Design review of a minibinder against ZapA

The target is cell division protein ZapA from Pseudomonadota.

Target sequence: MSNTSLGAELQQLSYSLEILIIKEPDIDRKEQLREKLQKVLNIIRELVDANVLAATQEYTKARESVEQVNAKILVAIQDLAKVAETINNVSKALDILEKLLKAAKP

Starting minibinder: HKKLRKYGENILKVLRGVFNDELSPEELKEALSELGEMQAEILQEESPESVEEEGEKILDEIAEEEGLSEKEHEALEEFAGVQLEVQQYVNHI

Modelled complex:
């Protein structure tokens, strides 16, 4: 297998974000992470509802962006000083996922 | 319900490994992938509604058996809930 699916990467994103939320002691950052996780969960459902196609450039870019942020979250779980940067990176991945969603909808 | 109990026990092991700093990023990535595979297998045999209903009972039993604090019990339930929600959809993406 040369690449994981977007679904597999989104699964990792959801799970690793939840672990980071559980571990983060700062209330403001914990709430920010929860807001991002909720957006991830919503967009997963929307992508399924839109029947997103794997053979598009938008899909590939989204998969790669989520893969990159997943690596950063796994590091942040062991180094909570990186959580603020990680929240920004999750936001960027969400923007790319929204572009994918718009490409699948009229 | 033996697969569902094993799944819940494995979630707890992952969470404890994380809190004790016993898992490298690579080990955690693999562990999370394995949890997803276990739940996907369970959902081939049981509906999401059945998994949710029986899962709550099983997680309460694990919490009692392991003597989990309120915070550990909440973390276990929150993580399991996120996994169930996500697993229903990600195979279609």
């Amino acid at each position: 297998m040369s690449n994981t699916s977007l679904g597999a990467e989104l699964q990792q994103l959801s799970y690793s974000l939840e672990i980071l939320i559980i571990k983060e002691p700062d209330i403001d950052r914990k709430e920010q992470l929860r807001e991002k996780l909720q957006k991830v969960l919503n967009i997963i459902r929307e992508l399924v509802d839109a029947n997103v196609l794997a053979a598009t450039q938008e899909y590939t870019k989204a998969r790669e962006s989520v893969e990159q942020v997943n690596a950063k979250i796994l590091v942040a779980i062991q180094d909570l000083a990186k959580v603020a940067e990680t929240i920004n990176n999750v936001s960027k991945a969400l923007d790319i996922l929204e572009k994918l969603l718009k490409a699948a909808k009229p | 319900h033996k697969k569902l109990r094993k799944y819940g026990e494995n979630i707890l092991k992952v969470l404890r490994g994380v809190f004790n700093d016993e898992l490298s990023p690579e080990e955690l990535k693999e562990a999370l992938s394995e949890l997803g595979e276990m739940q996907a297998e369970i959902l081939q045999e049981e509906s999401p509604e059945s998994v949710e209903e029986e899962g709550e009972k099983i997680l309460d039993e694990i919490a009692e058996e392991e003597g989990l604090s309120e915070k550990e019990h909440e973390a276990l339930e929150e993580f399991a809930g996120v996994q169930l929600e996500v697993q229903q959809y990600v195979n279609h993406i």

All structures and binding outcomes here are computed predictions, not measurements.

Variant 1 makes L15R, L28I and E85L in the starting design, the first template. Binder L15 grazes target I19 and I22, L28 rests against target L74 and I77, and E85 forms a salt bridge with target R45. Predicted affinity is much lower. R15 reaches target I22, but I28 only brushes target I77 and the salt bridge is gone. Lost packing and lost charge pairing may both contribute.

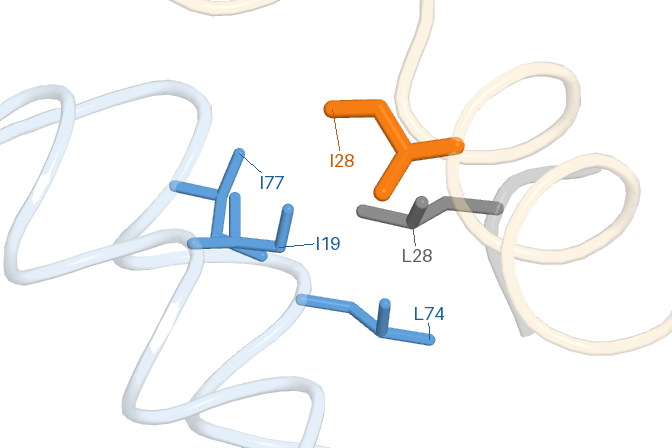
Binder L28I, with the old side chain in gray, the new one in orange, and target I19, L74 and I77 in blue. Dashes in these pictures mark polar contacts in a single prediction; the discussion ignores those that don't recur across predictions.

Variant 2 combines L32W, S33P and I93E. In binder helix 2, L32 meets target Y15, S16 and I19, and S33 skims target Q12. The binder's terminal I93 nestles among target L6, G7, I44 and V48. This design ranks far worse. W32 still finds contacts, while E93 trades nonpolar packing for hydrogen bonds to target S5, G7 and Y59. A charge probably suits that hydrophobic patch poorly, and proline may distort helix 2.

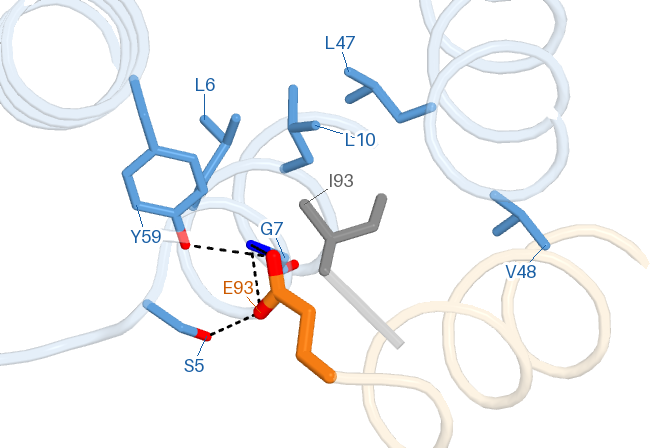
Binder I93E among target S5, L6, G7, V48 and Y59.

Variant 3 carries F19I and E78H. Binder F19, in helix 1, touches target I22 and K23. E78, in helix 4, pairs with target R34 but lies near the like-charged target E18. The variant is predicted to bind more weakly. The new isoleucine keeps only target I22, and H78 hydrogen-bonds to target E18 without the salt bridge. Relieving the repulsion may not repay those losses.

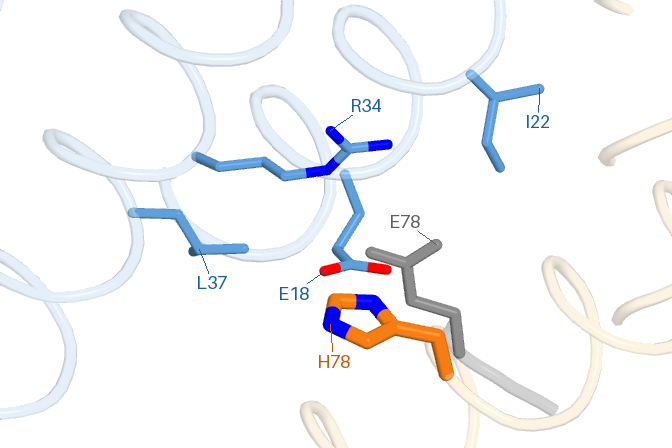
Binder E78H near target E18, I22, R34 and L37.

Variant 4 introduces L15I, E85S and Q87Y. Binder L15 makes only glancing contact, E85 pairs with target R45, and Q87 hydrogen-bonds to target Y15. A weaker binder is expected. S85 cannot form the salt bridge and Y87 has no lasting partner, although binder Y7 now bonds to target Y15. The lost polar links on helix 4 are a plausible cause.

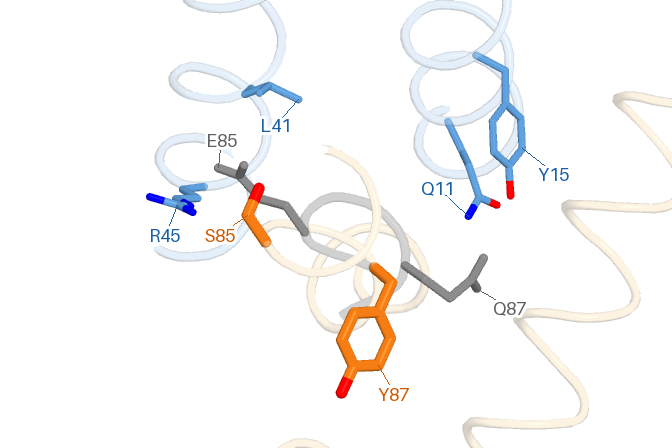
Binder E85S and Q87Y with target Q11, Y15, L41 and R45.

Variant 5 makes F19V, F79K and V90F. Binder F19 touches target I22 and K23, F79 lies across target Y15, E18 and I19, and V90 meets target G7, Q11 and I44. It is predicted to bind far worse. V19 falls out of contact, K79 loses target Y15, and F90 keeps the same neighbors. A charge beside target I19 or crowding at binder position 90 could be responsible.

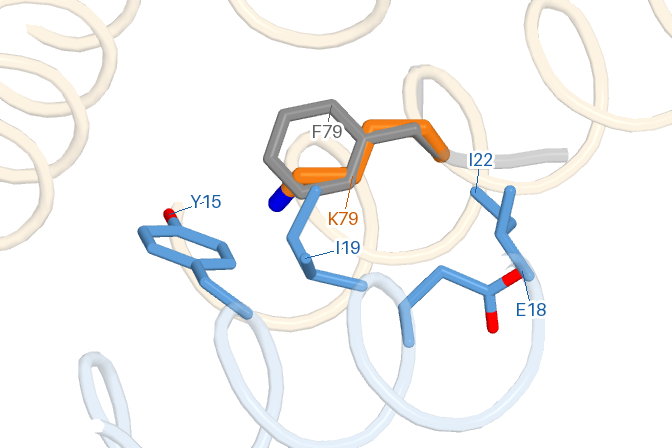
Binder F79K against target Y15, E18, I19 and I22.

Variant 6 pairs L32N with F79L. Both original binder residues touch target Y15 and I19, with L32 also reaching target S16 and F79 target E18. Predicted affinity is higher, and this becomes the template. N32 stays against target Y15 and adds hydrogen bonds to target Q12 and S16, plus a backbone-mediated one with Q11. L79 retains target E18 and I19. A short amide likely suits this polar stretch better than leucine, though neither substitution is tested alone.

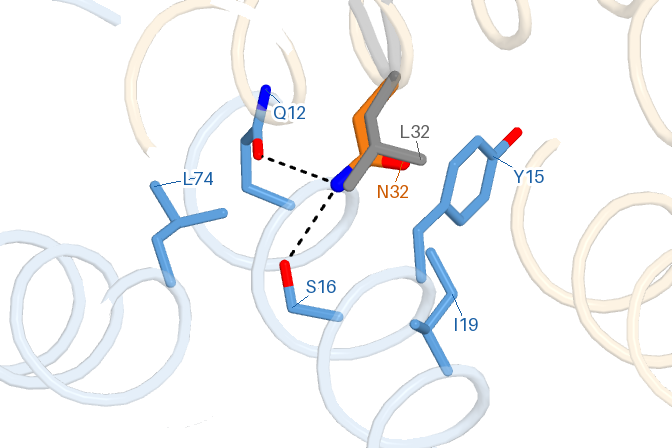
Binder L32N beside target Q12, Y15, S16 and I19.

Variant 7 brings K29Y, L35A and L79Y. Binder K29 has a backbone hydrogen bond with target Q12 and touches target L74, L35 grazes target Y15, and L79 meets target E18 and I19. Predicted affinity is essentially unchanged, so the template stays. Y29 adds a hydrogen bond to target E9, while A35 and Y79 keep the same partners. These sites seem to allow some variation in size, unless gains and losses cancel.

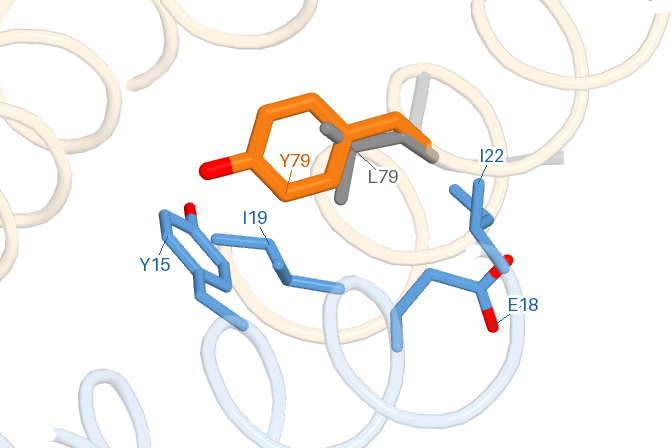
Binder L79Y with target Y15, E18, I19 and I22.

Variant 8 places A75I and Y89I in helix 4, where binder A75 faces target I22 and Y89 lies against target I44 and R45. It ranks worse. Both isoleucines keep those partners, while binder V82 loses target S14 and Q87 loses target Q11. The branched side chains may shift how the helix sits, but their own contacts do not explain the drop.

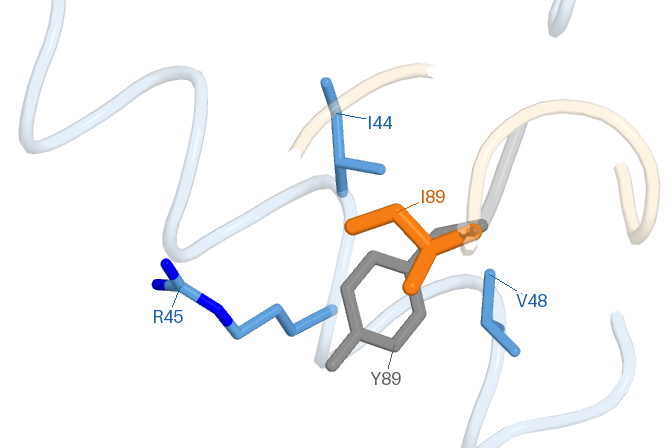
Binder Y89I beside target I44, R45 and V48.

Variant 9 consists of P25F and E78D. Binder P25, early in helix 2, touches target L74, and E78 sits near target E18. The design is expected to be a weaker binder. F25 reaches target A71 as well as L74, and D78 preserves the like-charge pairing. The contacts offer no clear reason for the result.

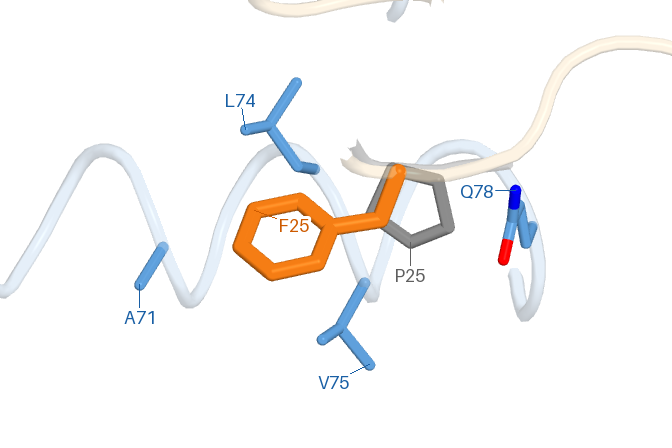
Binder P25F near target A71, L74, V75 and Q78.

Variant 10 makes L28E, N32Q and V86Y. Binder L28 contacts target L74 and I77, N32 bonds with target Q11, Q12 and S16, and V86 sits against target Q11, S14 and Y15. It ranks far worse, and the complex cannot be modeled reliably enough to assign new contacts. A charge facing hydrophobic residues and added bulk at the other sites are possible causes.

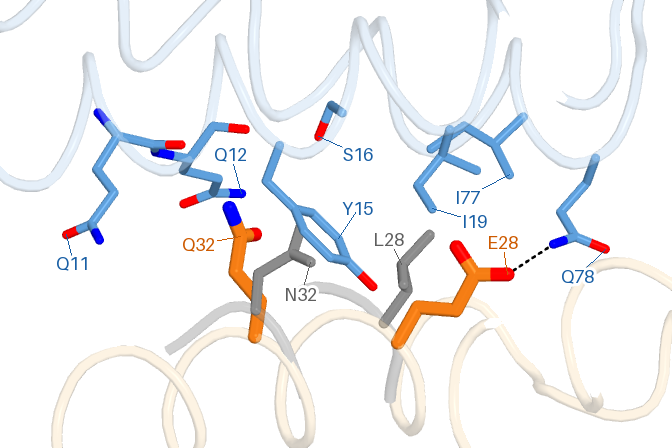
Binder N32Q and L28E with target Q11, Q12, Y15, S16 and I77.

Variant 11 combines L15K, Y89R and H92N. Binder L15 brushes target I22, Y89 touches target I44 and R45, and H92 leans on target V48. Predicted affinity is far lower. K15 has no stable contact, while R89 and N92 keep their neighbors. R89, however, brings a positive charge close to target R45, so repulsion is a likely contributor.

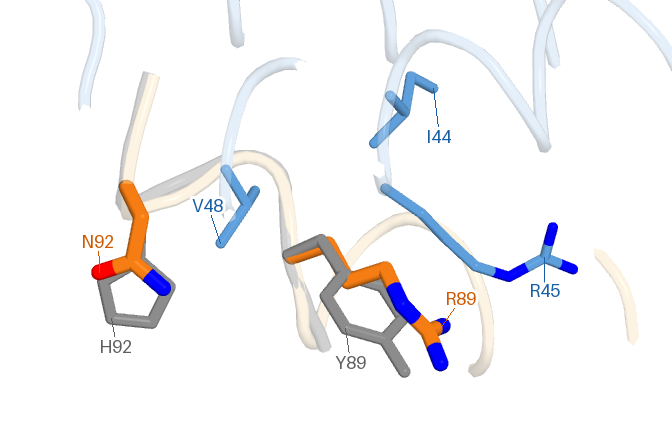
Binder Y89R and H92N facing target I44, R45 and V48.

Variant 12 carries N32S and Q83W. Binder N32 bonds with target Q11, Q12 and S16, and both it and binder Q83 touch target Y15. The variant is predicted to bind much more weakly. S32 and W83 still meet that tyrosine, but the hydrogen bonds at position 32 vanish, as do those from binder K29 and S33 to target Q12. Serine may be too short to sustain the network, and tryptophan's bulk could also disturb it.

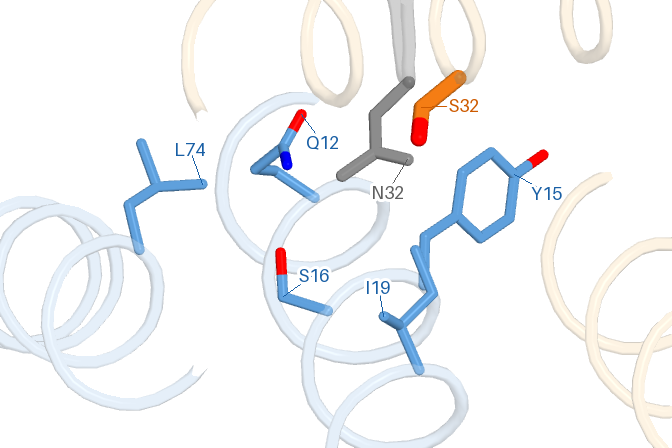
Binder N32S near target Q12, Y15, S16 and I19.

Variant 13 makes V90L and H92Y toward the end of helix 4. Binder V90 fits against target G7, Q11 and I44, and H92 against target V48. It is predicted to bind worse. Y92 keeps its partner, but L90 loses target I44, and binder V86 and Q87 lose interactions with target Q11. Leucine may fit this space less well than the compact valine.

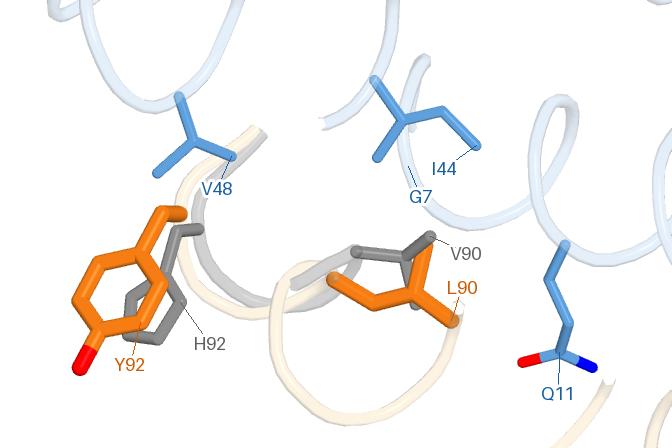
Binder V90L and H92Y with target G7, Q11, I44 and V48.

Variant 14 pairs L23E with N32Q. Binder L23, in a loop, has a backbone hydrogen bond with target Q78, and N32 bonds with target Q11, Q12 and S16. A much weaker binder is expected. E23 preserves the backbone bond. Q32 keeps target Y15 and S16 but loses Q11 and Q12, which suggests that the amide's reach matters, though the new loop charge may share the blame.

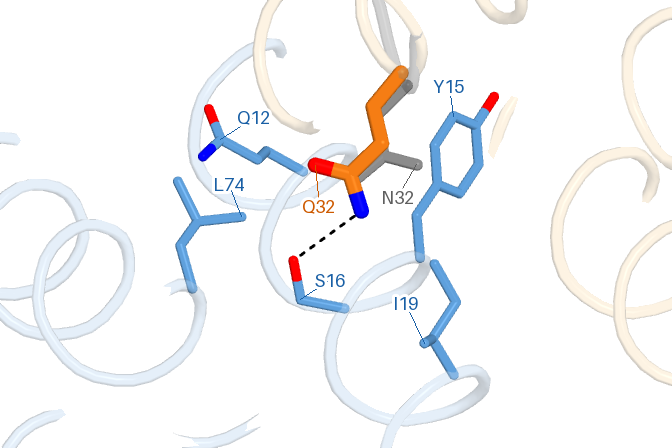
Binder N32Q beside target Q12, Y15, S16 and I19.

Variant 15 introduces F19L, Q39M and L76I. Binder F19 touches target I22, while binder Q39 and L76 have no persistent contact with the target. This design is predicted to bind more tightly and becomes the template. L19 only skims target I22 and K23, and M39 and I76 stay out of contact. Elsewhere, binder L15 settles against target I22 and I93 gains target L47, while some other contacts lapse. The contacts do not clearly explain the gain, which might reflect repacking within the binder.

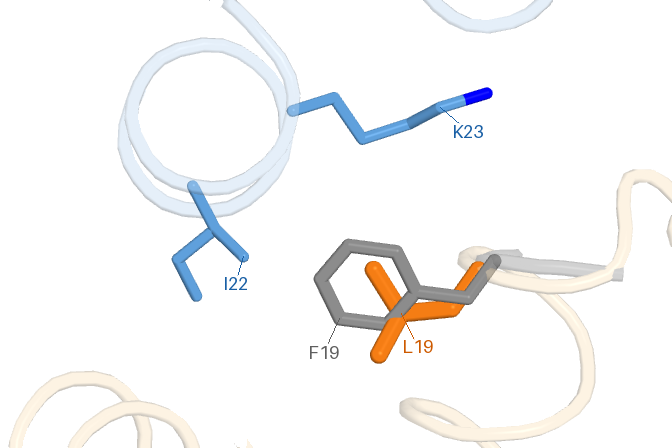
Binder F19L next to target I22 and K23.

Variant 16 makes E85D and V90L. Binder E85 pairs with target R45, and V90 now contacts target G7, L10 and Q11. Predicted affinity is lower. The shorter D85 misses the salt bridge here, L90 loses target L10, and binder Q87 no longer rests against target Q11 and Y15. Either substitution could unsettle this end of helix 4.

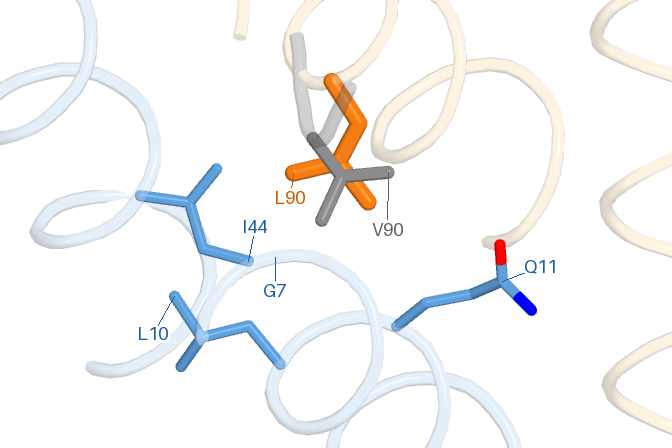
Binder V90L among target G7, L10, Q11 and I44.

Variant 17 combines Q83R and E85D, at binder positions that contact target Y15 and R45, respectively. It ranks far worse. R83 still touches the tyrosine, and this time D85 keeps the salt bridge, so a missing bridge cannot be the cause. Binder Q87 again loses its packing with target Q11 and Y15. Arginine may be awkward here, or the shorter acid may pull the helix out of position.

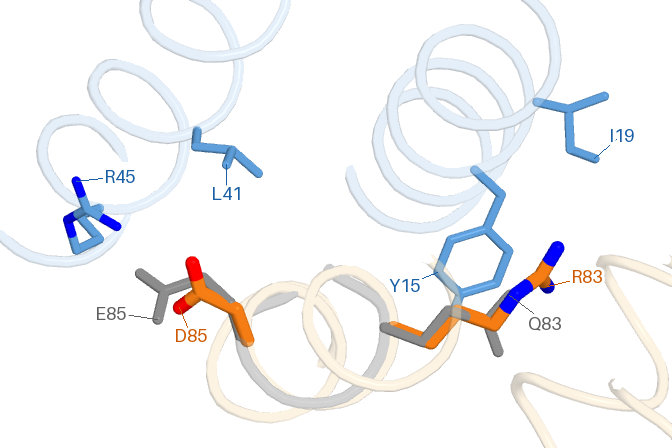
Binder Q83R and E85D with target Y15, I19, L41 and R45.

Variant 18 places L28W and G36S in helix 2. Binder L28 sits among target I19, L74 and I77, and G36 lightly contacts target Q11 and Y15. It is predicted to bind much worse. W28 gains target Y15 and S16 but leaves I77, and S36 only grazes target Q11. Binder K29 and N32 lose their hydrogen bonds to target Q12, suggesting that the large ring intrudes on the polar network.

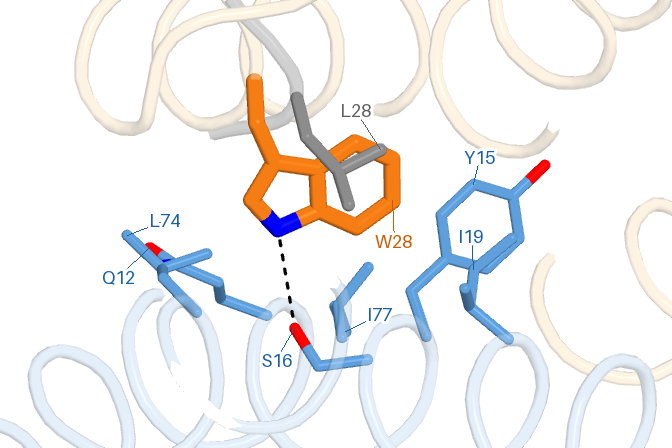
Binder L28W amid target Q12, Y15, S16, I19, L74 and I77.

Variant 19 carries L19E, K29G and E78L. Binder L19 skims target I22 and K23, K29 engages target Q12 and L74, and E78 lies near target E18. Predicted affinity is much lower. L78 replaces the like-charge pairing with packing against target E18 and I21, but E19 and G29 lose contact, and binder L28 loses target L74. Glycine may loosen helix 2, outweighing any benefit at position 78.

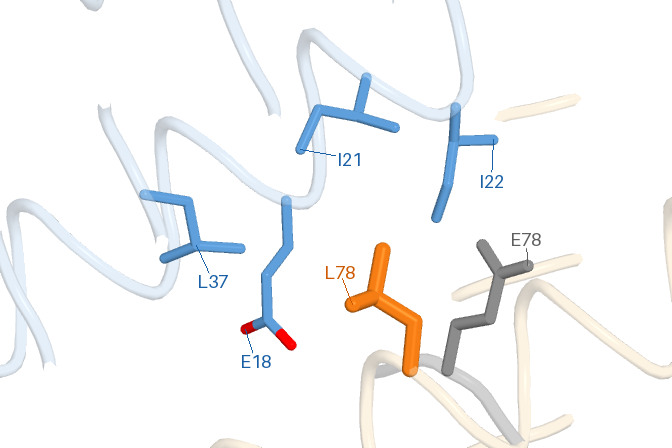
Binder E78L near target E18, I21, I22 and L37.

The best design overall is variant 15, which carries F19L, L32N, Q39M, L76I and F79L. It ranks far better than the start, and its interface is modeled with confidence.

Final sequence: HKKLRKYGENILKVLRGVLNDELSPEELKEANSELGEMMAEILQEESPESVEEEGEKILDEIAEEEGLSEKEHEAIEELAGVQLEVQQYVNHI

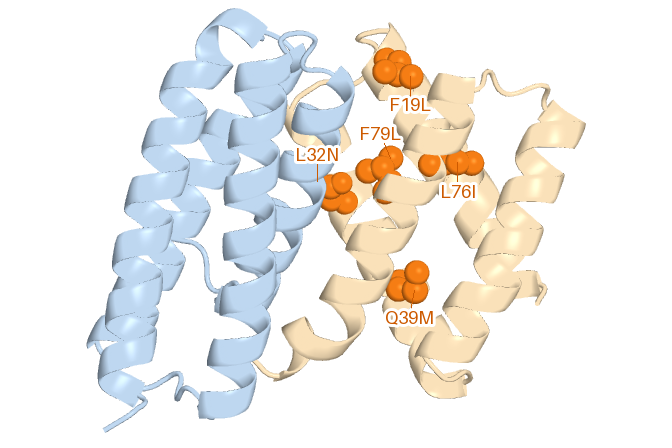
The final complex, with the target in pale blue, the binder in pale orange, and side chains that differ from the start as orange spheres.

The predictions favor a binder that pairs a polar center with hydrophobic contacts on either side. At the center, binder position 32 does best with asparagine, which bonds with target Q11, Q12 and S16, supported by binder K29 and S33. On one side, a leucine at binder 28 fits against target I19, L74 and I77. On the other, an isoleucine at binder 93 covers the patch formed by target L6, L10, I44, L47 and V48. Along binder helix 4, the favored pattern is glutamine at 83 and 87 beside target Y15, compact valines at 86 and 90, glutamate at 85 and tyrosine at 89 against target R45, and histidine at 92 against target V48. Binder position 79 appears to accept an uncharged side chain such as leucine or tyrosine.

The predictions disfavor designs that put charge into the hydrophobic patches, place arginine beside target R45 or Y15, change the length of binder N32, enlarge binder 28 or 90, or introduce proline or glycine into helix 2. Removing the like charge near target E18 never yields a better-ranked design in the combinations tried. Because every variant changes several residues at once, these preferences remain inferences about individual positions.